Biochemist: How can a binder cover an oily patch when the acidic and polar groups around it are already well served by water? That is the problem at this site on a heavy-metal-associated domain-containing protein from Chitinophaga.

The target: MKNQIFNVPTMKSAHCQATVTKAIEAVEGAGIQHIGPGTVTVTLASDDLQETVFTAIEKAGYRVHLNEQ

The starting nanobody: QVQLVESGGRLVQTGGSLRLSCAASGDTFSLKKMGWFRQAPGKEREFVAAILLRSGMTYYADSVAGRFTISRDNAKNTVALQMNSLKPEDTAIYYCAASLDKYFKAPYNYWGQGTQVTVSS

The predicted pose of the binder on its target:
């Protein structure tokens, strides 16, 4: 189980954050640790869920990327 | 065996934009990840951006996030780096790289010869 930060630059308003929250919560094995303007930290049950969460956020209409840690 | 060829590097002014392209050829079916690295004179090669070829998931160095965009074209044998808001600090040789492993920290197996980007003030 690990935490992954997703950068979602256009997710600024509470409405945007709620939409992204719904998209992530639909992914089994993913949970939100923290969400705020431009970023969301997601707890992932496995590494391959990174790509699933990425795709869910994009399908919700938001650009998303990861940074090197 | 995979071969990578970069193109598009040139001289541009500060604040300008430039698009680099990398064409992959050979046994490209096994590639999982492609990326861009850069090396400025007197500095070590540094990571710029990467894309996972199946999902399209992207990674950026903090120094370029928001200014650079990596993308894969529809043919899936070419990746591009759109560079906006260029600064003199972006001056470097830019290398395309490809990996057989999607793990972010896995080494890259194939490298291009590089394309020079120069940003004048």
């Amino acid at each position: 189980m690990k935490n992954q930060i997703f950068n979602v630059p256009t997710m600024k308003s509470a409405h945007c954050q709620a939409t992204v929250t719904k998209a992530i919560e639909a992914v089994e094995g993913a949970g939100i640790q923290h969400i705020g303007p431009g970023t969301v930290t997601v707890t992932l049950a496995s590494d391959d869920l990174q790509e699933t969460v990425f795709t869910a956020i994009e399908k919700a209409g938001y650009r998303v990327h990861l940074n090197e840690q | 065996q995979v071969q990578l060829v970069e193109s598009g590097g040139r001289l541009v002014q500060t604040g300008g934009s430039l698009r680099l392209s990398c064409a992959a050829s050979g046994d490209t079916f096994s590639l999982k990840k492609m990326g861009w690295f850069r090396q400025a004179p007197g500095k070590e090669r540094e990571f710029v951006a990467a894309i996972l070829l199946r999902s399209g998931m992207t990674y950026y160095a903090d120094s370029v996030a928001g200014r650079f965009t990596i993308s894969r074209d529809n043919a899936k044998n070419t990746v591009a780096l759109q560079m906006n808001s260029l600064k003199p600090e972006d001056t470097a040789i830019y290398y395309c790289a490809a990996s057989l492993d999607k793990y972010f920290k896995a080494p890259y197996n194939y490298w291009g010869q590089g394309t020079q980007v120069t940003v004048s003030s």

Structural biologist: The site spans a helical stretch and the loop at the target's C-terminus. Every structure and outcome here is computed, a prediction rather than a measurement. Residues are numbered sequentially along each chain, not by an antibody scheme.

Biochemist: Each design mutates the best nanobody so far, the parent. What does S55T do? Ser55, in CDR2, hydrogen-bonds to the target's Glu51 and rests against it.

Structural biologist: The design is level with the parent by the score, so it is not kept. Thr55 still touches Glu51 but lacks the hydrogen bond, which suggests that this bond contributes little.

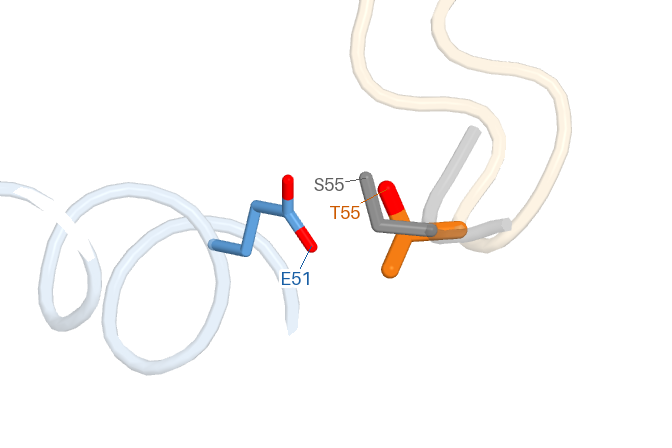
S55T beside target Glu51, with the old side chain gray, the new one orange and the target blue. Only one of the repeated predictions is pictured each time, with dashes for its possible hydrogen bonds; the discussion ignores those that don't recur across predictions.

Biochemist: And S55T+K102R+K105N? Besides Ser55, this changes two CDR3 residues: Lys102, salt-bridged to target Glu51, and Lys105, which grazes target Gln69.

Structural biologist: That combination is inferior, and the parent stays. No reliable binding arrangement emerges, so there are no new contacts to read. Since S55T alone is neutral, suspicion falls on the lysine replacements, singly or together.

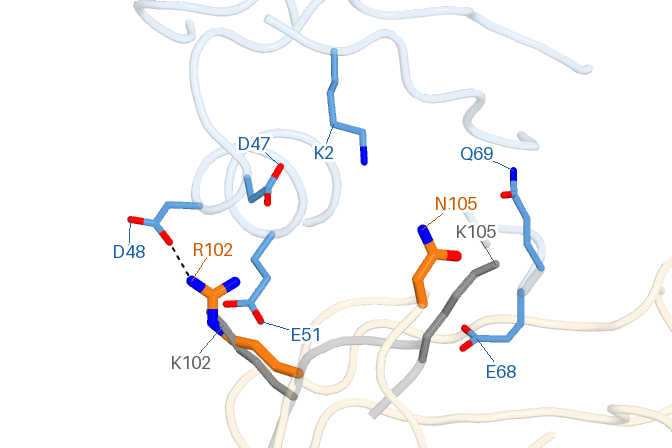
K102R and K105N, with target residues including Asp48, Glu51 and Gln69.

Biochemist: Leu52 of CDR2 also lies against target Glu51. What about L52I?

Structural biologist: The score hardly moves, and leucine stays. Ile52 only brushes Glu51, while the binder's Lys102 now packs against that glutamate, perhaps compensating.

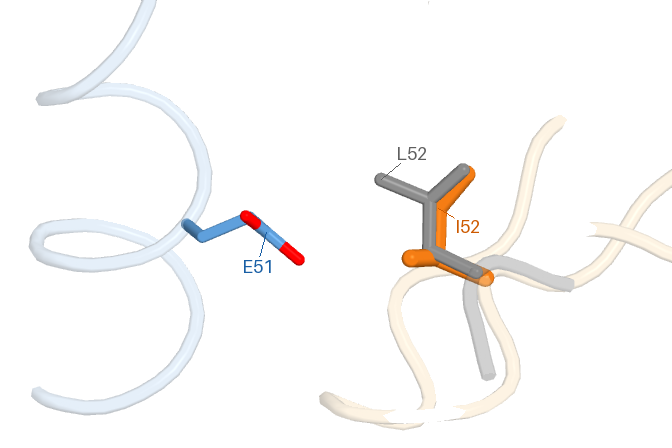
L52I next to target Glu51.

Biochemist: T58V changes a CDR2 threonine whose backbone hydrogen-bonds to the backbone of target Leu66. How does it fare?

Structural biologist: It is far superior by the score and becomes the parent. Val58 keeps the backbone bond and adds packing against target His65, while the binder's Phe104 gains contact with target Gln69. Valine has threonine's branched shape with a methyl in place of the hydroxyl, so it probably preserves the extended backbone while offering the histidine a surface that sheds water more easily.

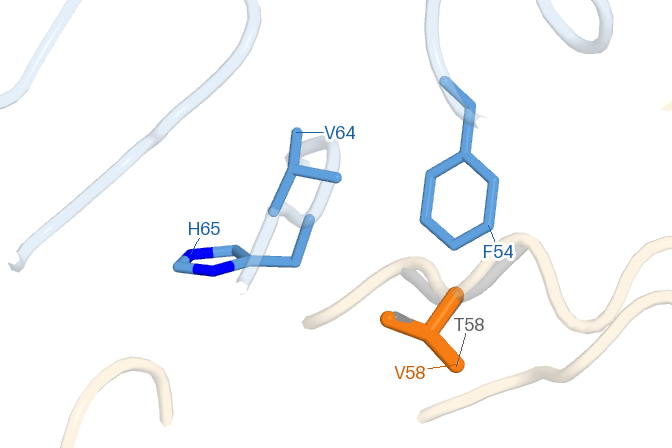
T58V with target Phe54, Val64 and His65.

Biochemist: What of F29S+Y59F? Phe29 in CDR1 has no consistent target contact, and Tyr59 in CDR2 sits against target Leu66.

Structural biologist: This design is superior, and both mutations carry forward. Phe59 retains the Leu66 contact, although target Glu68 loses its backbone bond to binder Tyr60 and its contact with binder Phe104. A ring without a hydroxyl may suit the leucine better, but neither mutation can be credited alone.

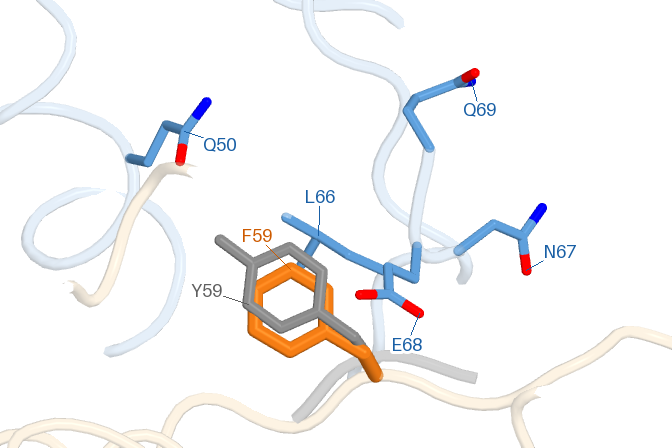
Y59F among target Gln50, Leu66, Asn67, Glu68 and Gln69.

Biochemist: Suppose that ring on target Leu66 becomes a small amide, with F59N.

Structural biologist: By the score, the result is far inferior. Asn59 touches target Leu66 and Glu68 and hydrogen-bonds to the backbone of Asn67 and Glu68. Elsewhere in the binder, Phe104 reaches Leu66 and Phe47 leaves Glu68. The new hydrogen bonds probably only replace bonds to water, a poor exchange for a broad nonpolar face.

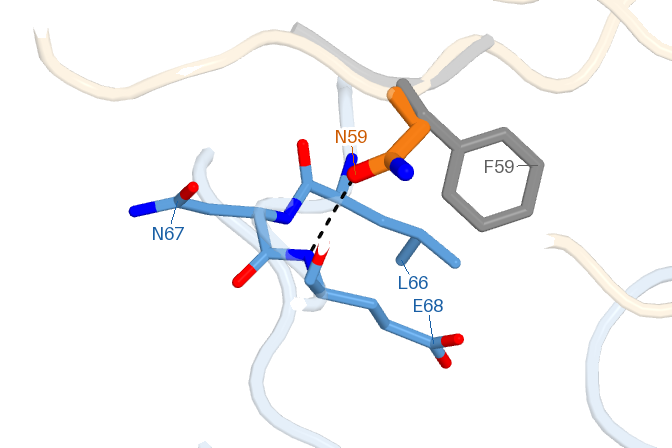
F59N alongside target Leu66, Asn67 and Glu68.

Biochemist: Leu100 in CDR3 makes no lasting contact with the target. What happens with L100T?

Structural biologist: The design is inferior, so the parent stands. Thr100 has no stable contact either, and the interface does not explain the loss.

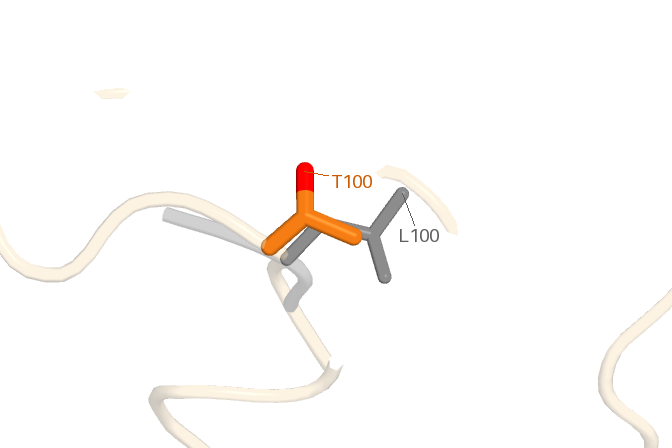
L100T, with no target residue near enough to draw.

Biochemist: In this parent, Phe104 of CDR3 also lacks a steady partner on the target. And F104G?

Structural biologist: That one is superior by the score and becomes the parent. Gly104 has no regular contact itself, but three other binder residues gain some: Phe59 meets target Gln69, Lys102 forms a salt bridge with target Asp48, and Tyr103 hydrogen-bonds to the backbone of target Asp47. Less bulk and more backbone freedom may let CDR3 settle against the acidic helix.

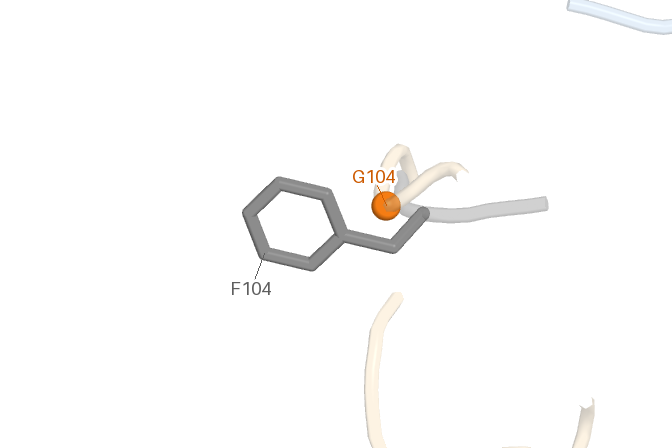
F104G, with no target residue within drawing range.

Biochemist: How does L100T fare on this new parent, where Leu100 still has no consistent contact?

Structural biologist: Here it is roughly a tie, and it is not adopted. Thr100 finds no steady partner, and the bridge from binder Lys102 to target Asp48 disappears. The cost of a mutation evidently can depend on the rest of its loop.

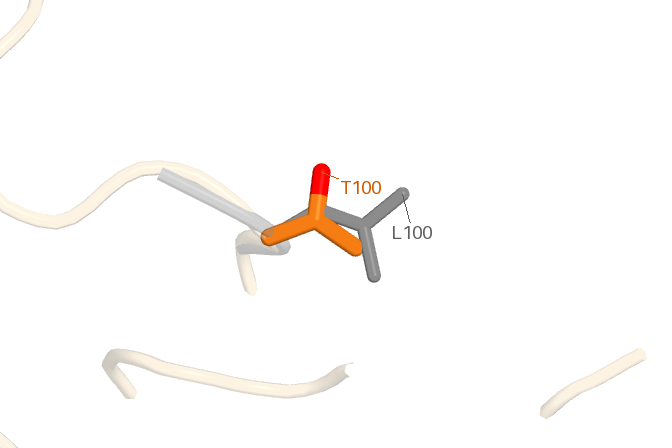
L100T in the Gly104 background, with no target residue close enough to show.

Biochemist: Consider S55R+M57F. Ser55 bonds to target Glu51, while Met57, also in CDR2, nestles among target Gln50, Glu51, Phe54 and Leu66.

Structural biologist: The pair is far inferior, and the nanobody cannot be placed with confidence. A rigid ring may not fit where methionine bends, or arginine may crowd its neighbours; this design cannot separate the two.

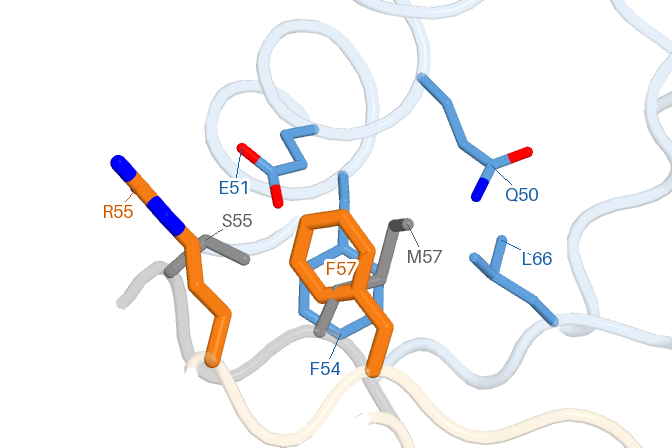
M57F and S55R with target Gln50, Glu51, Phe54 and Leu66.

Biochemist: What if only that methionine changes, with M57S?

Structural biologist: Far inferior by the score as well, again with no dependable placement. This time the loss belongs to position 57. Methionine touches both the target's helix and its terminal loop, and serine is probably too short and polar to fill the space between them.

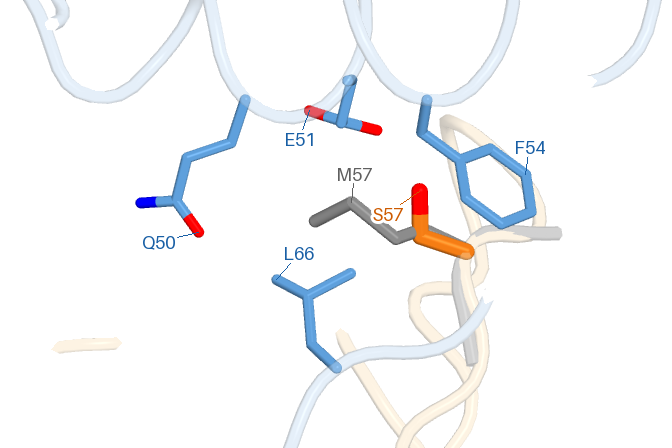
M57S laid onto the parent's pose, with target Gln50, Glu51, Phe54 and Leu66.

Biochemist: And G56R+L100T+D101T? Gly56 in CDR2 just skims target Phe54, while Leu100 and Asp101 in CDR3 have no regular target contacts.

Structural biologist: The design is superior, so all three mutations enter the parent. Arg56 still only skims Phe54, neither threonine engages the target steadily, and binder Lys102 gains packing against target Glu51. Those contacts explain little. Adding a positive charge and removing a negative one could suit this acidic site, though no single mutation is isolated as the cause.

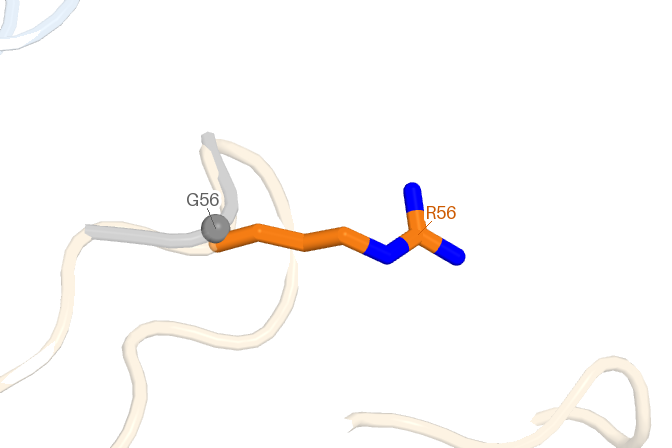
G56R, with no target residue close enough to be drawn.

Biochemist: How about R54S+F59Y+Y103K? The binder's Arg54 has no stable contact, and Phe59 lies along target Leu66, Asn67 and Gln69. Tyr103 now covers target Asp47, Gln50 and Glu51, hydrogen-bonding to Glu51 and the Asp47 backbone.

Structural biologist: It comes out far inferior. Ser54 gains a hydrogen bond to target Glu51, Tyr59 keeps the ring's contacts, and binder Val58 reaches target Phe54, but Lys103 holds none of the tyrosine's partners. That loss is the most visible suspect among the three changes. A positive charge near acids does not guarantee a salt bridge.

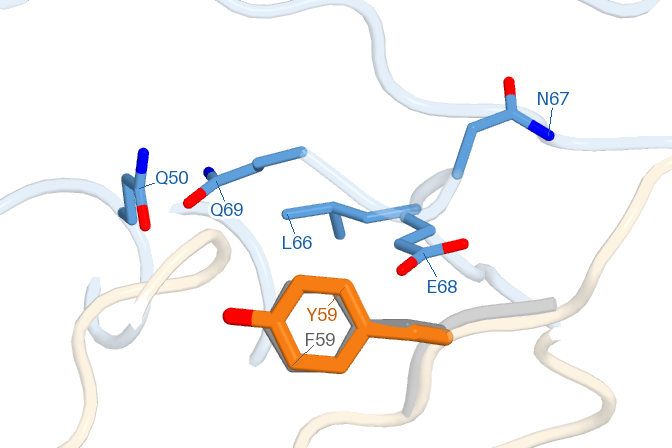
F59Y with target Gln50, Leu66, Asn67, Glu68 and Gln69.

Biochemist: M57W+Y103L changes both the methionine between the target's helix and loop and the tyrosine on that helix. What is the outcome?

Structural biologist: The score marks it far inferior, and no trustworthy complex is predicted. Tryptophan may be too large for methionine's niche, and leucine's side chain cannot make tyrosine's hydrogen bonds. Either or both could be responsible.

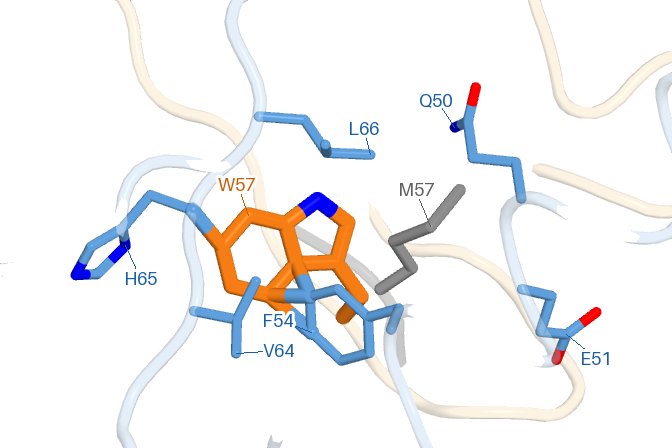
M57W amid target Gln50, Glu51, Phe54, Val64, His65 and Leu66.

Biochemist: What about S55G+M57I, removing the serine side chain from target Glu51 and putting a branched hydrocarbon in methionine's place?

Structural biologist: It is inferior to the parent. Ile57 touches the same target residues as methionine, but Gly55 loses Glu51. So do the packing contacts of binder Leu52 and Lys102, and Tyr103 no longer rests on target Asp47. In exchange, binder Arg56 meets target Phe54 and salt-bridges to target Glu58, and Gly104 makes a backbone bond with target Gln69. These gains apparently do not offset the looser fit around Glu51.

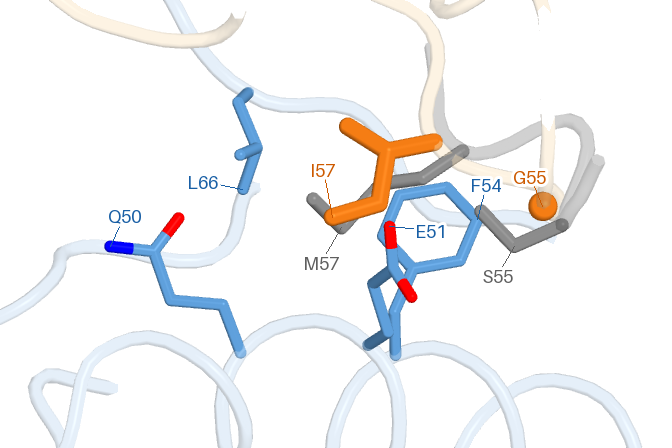
M57I and S55G near target Gln50, Glu51, Phe54 and Leu66.

Biochemist: Take L52S+S55R+F59Y. Leu52 and Ser55 both contact target Glu51, and Phe59 lies on the target's terminal loop.

Structural biologist: This design is far inferior by the score. Arg55 packs against Glu51 and forms a salt bridge with it, Ser52 loses its hold, and Tyr59 keeps the same neighbours. Lost leucine packing, arginine's bulk or the added ring hydroxyl might each outweigh the new bridge.

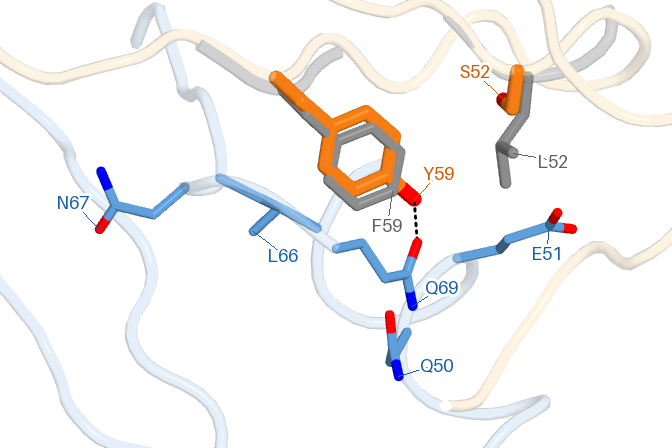
F59Y and L52S with target Gln50, Glu51, Leu66, Asn67 and Gln69.

Biochemist: And F59E alone, putting a carboxylate where the ring meets target Leu66, Asn67 and Gln69?

Structural biologist: Far inferior, with a binding arrangement too uncertain to interpret. As with asparagine, losing the aromatic surface is a likely cause, and a negative charge near target Glu68 may add repulsion.

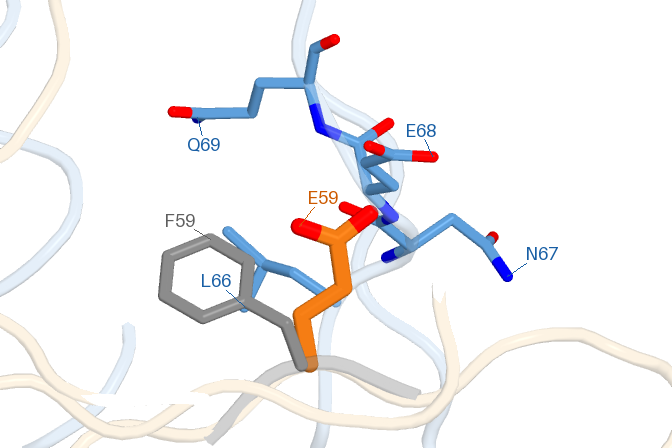
F59E laid onto the parent's pose, with target Leu66, Asn67, Glu68 and Gln69.

Biochemist: The binder's Lys102 salt-bridges to target Asp48 and Glu51 and leans on the latter. What does K102H do?

Structural biologist: It gives an inferior design, so lysine stays. His102 makes only glancing contact with target Glu51 and Gln69, and binder Tyr103 loses its packing on target Gln50. Histidine is shorter and mostly uncharged at neutral pH, which probably explains why both bridges vanish.

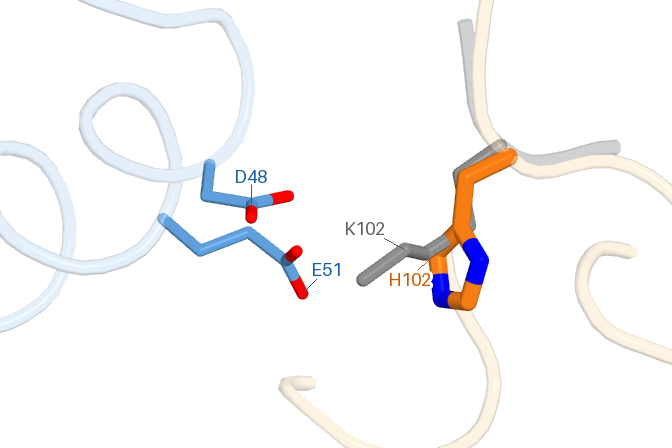
K102H beside target Asp48 and Glu51.

Biochemist: Which design is best overall?

Structural biologist: The one carrying F29S+G56R+T58V+Y59F+L100T+D101T+F104G. It is far superior to the start by the score, and its interface is predicted with confidence.

Its sequence: QVQLVESGGRLVQTGGSLRLSCAASGDTSSLKKMGWFRQAPGKEREFVAAILLRSRMVFYADSVAGRFTISRDNAKNTVALQMNSLKPEDTAIYYCAASTTKYGKAPYNYWGQGTQVTVSS

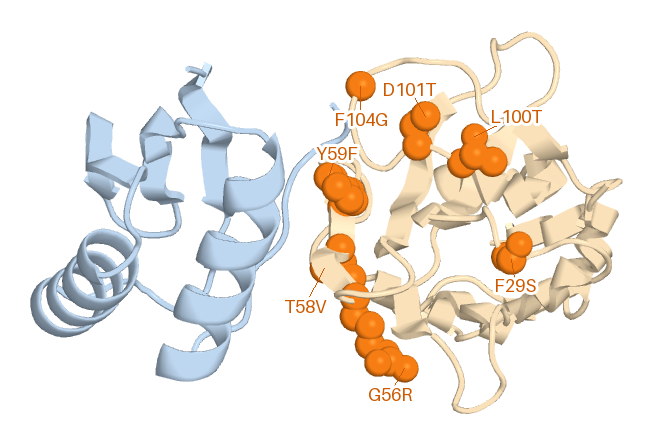
The whole final complex, with the target pale blue, the binder pale orange and side chains that differ from the start as orange spheres.

Biochemist: What, then, does this target want from a binder?

Structural biologist: The predictions favor a nonpolar run in CDR2. Flexible Met57 fits among target Gln50, Glu51, Phe54 and Leu66, Val58 covers target His65, and an aromatic ring at 59 lies along the terminal loop. Phenylalanine looks preferable to tyrosine there, though that swap never appears alone. The backbones of binder Val58 and Tyr60 pair with target Leu66, while framework residues Phe47 and Asp62 meet target Glu68 and Asn67, respectively.

At the acidic helix, they favor Lys102 bridging target Asp48 and Glu51, with Tyr103 supplying packing and hydrogen bonds. An aliphatic residue at binder position 52 and a small hydroxyl-bearing one at 55 complete the setting for Glu51, and glycine at 104 seems to help CDR3 approach.

They argue against serine at 57, a nonaromatic polar or acidic residue at 59, and histidine at 102. Large rings at 57, arginine at 55 and replacements for Tyr103 also look unfavorable, though only from combined mutations. Extra hydrogen bonds or salt bridges are not expected to pay when they come at the cost of this core packing.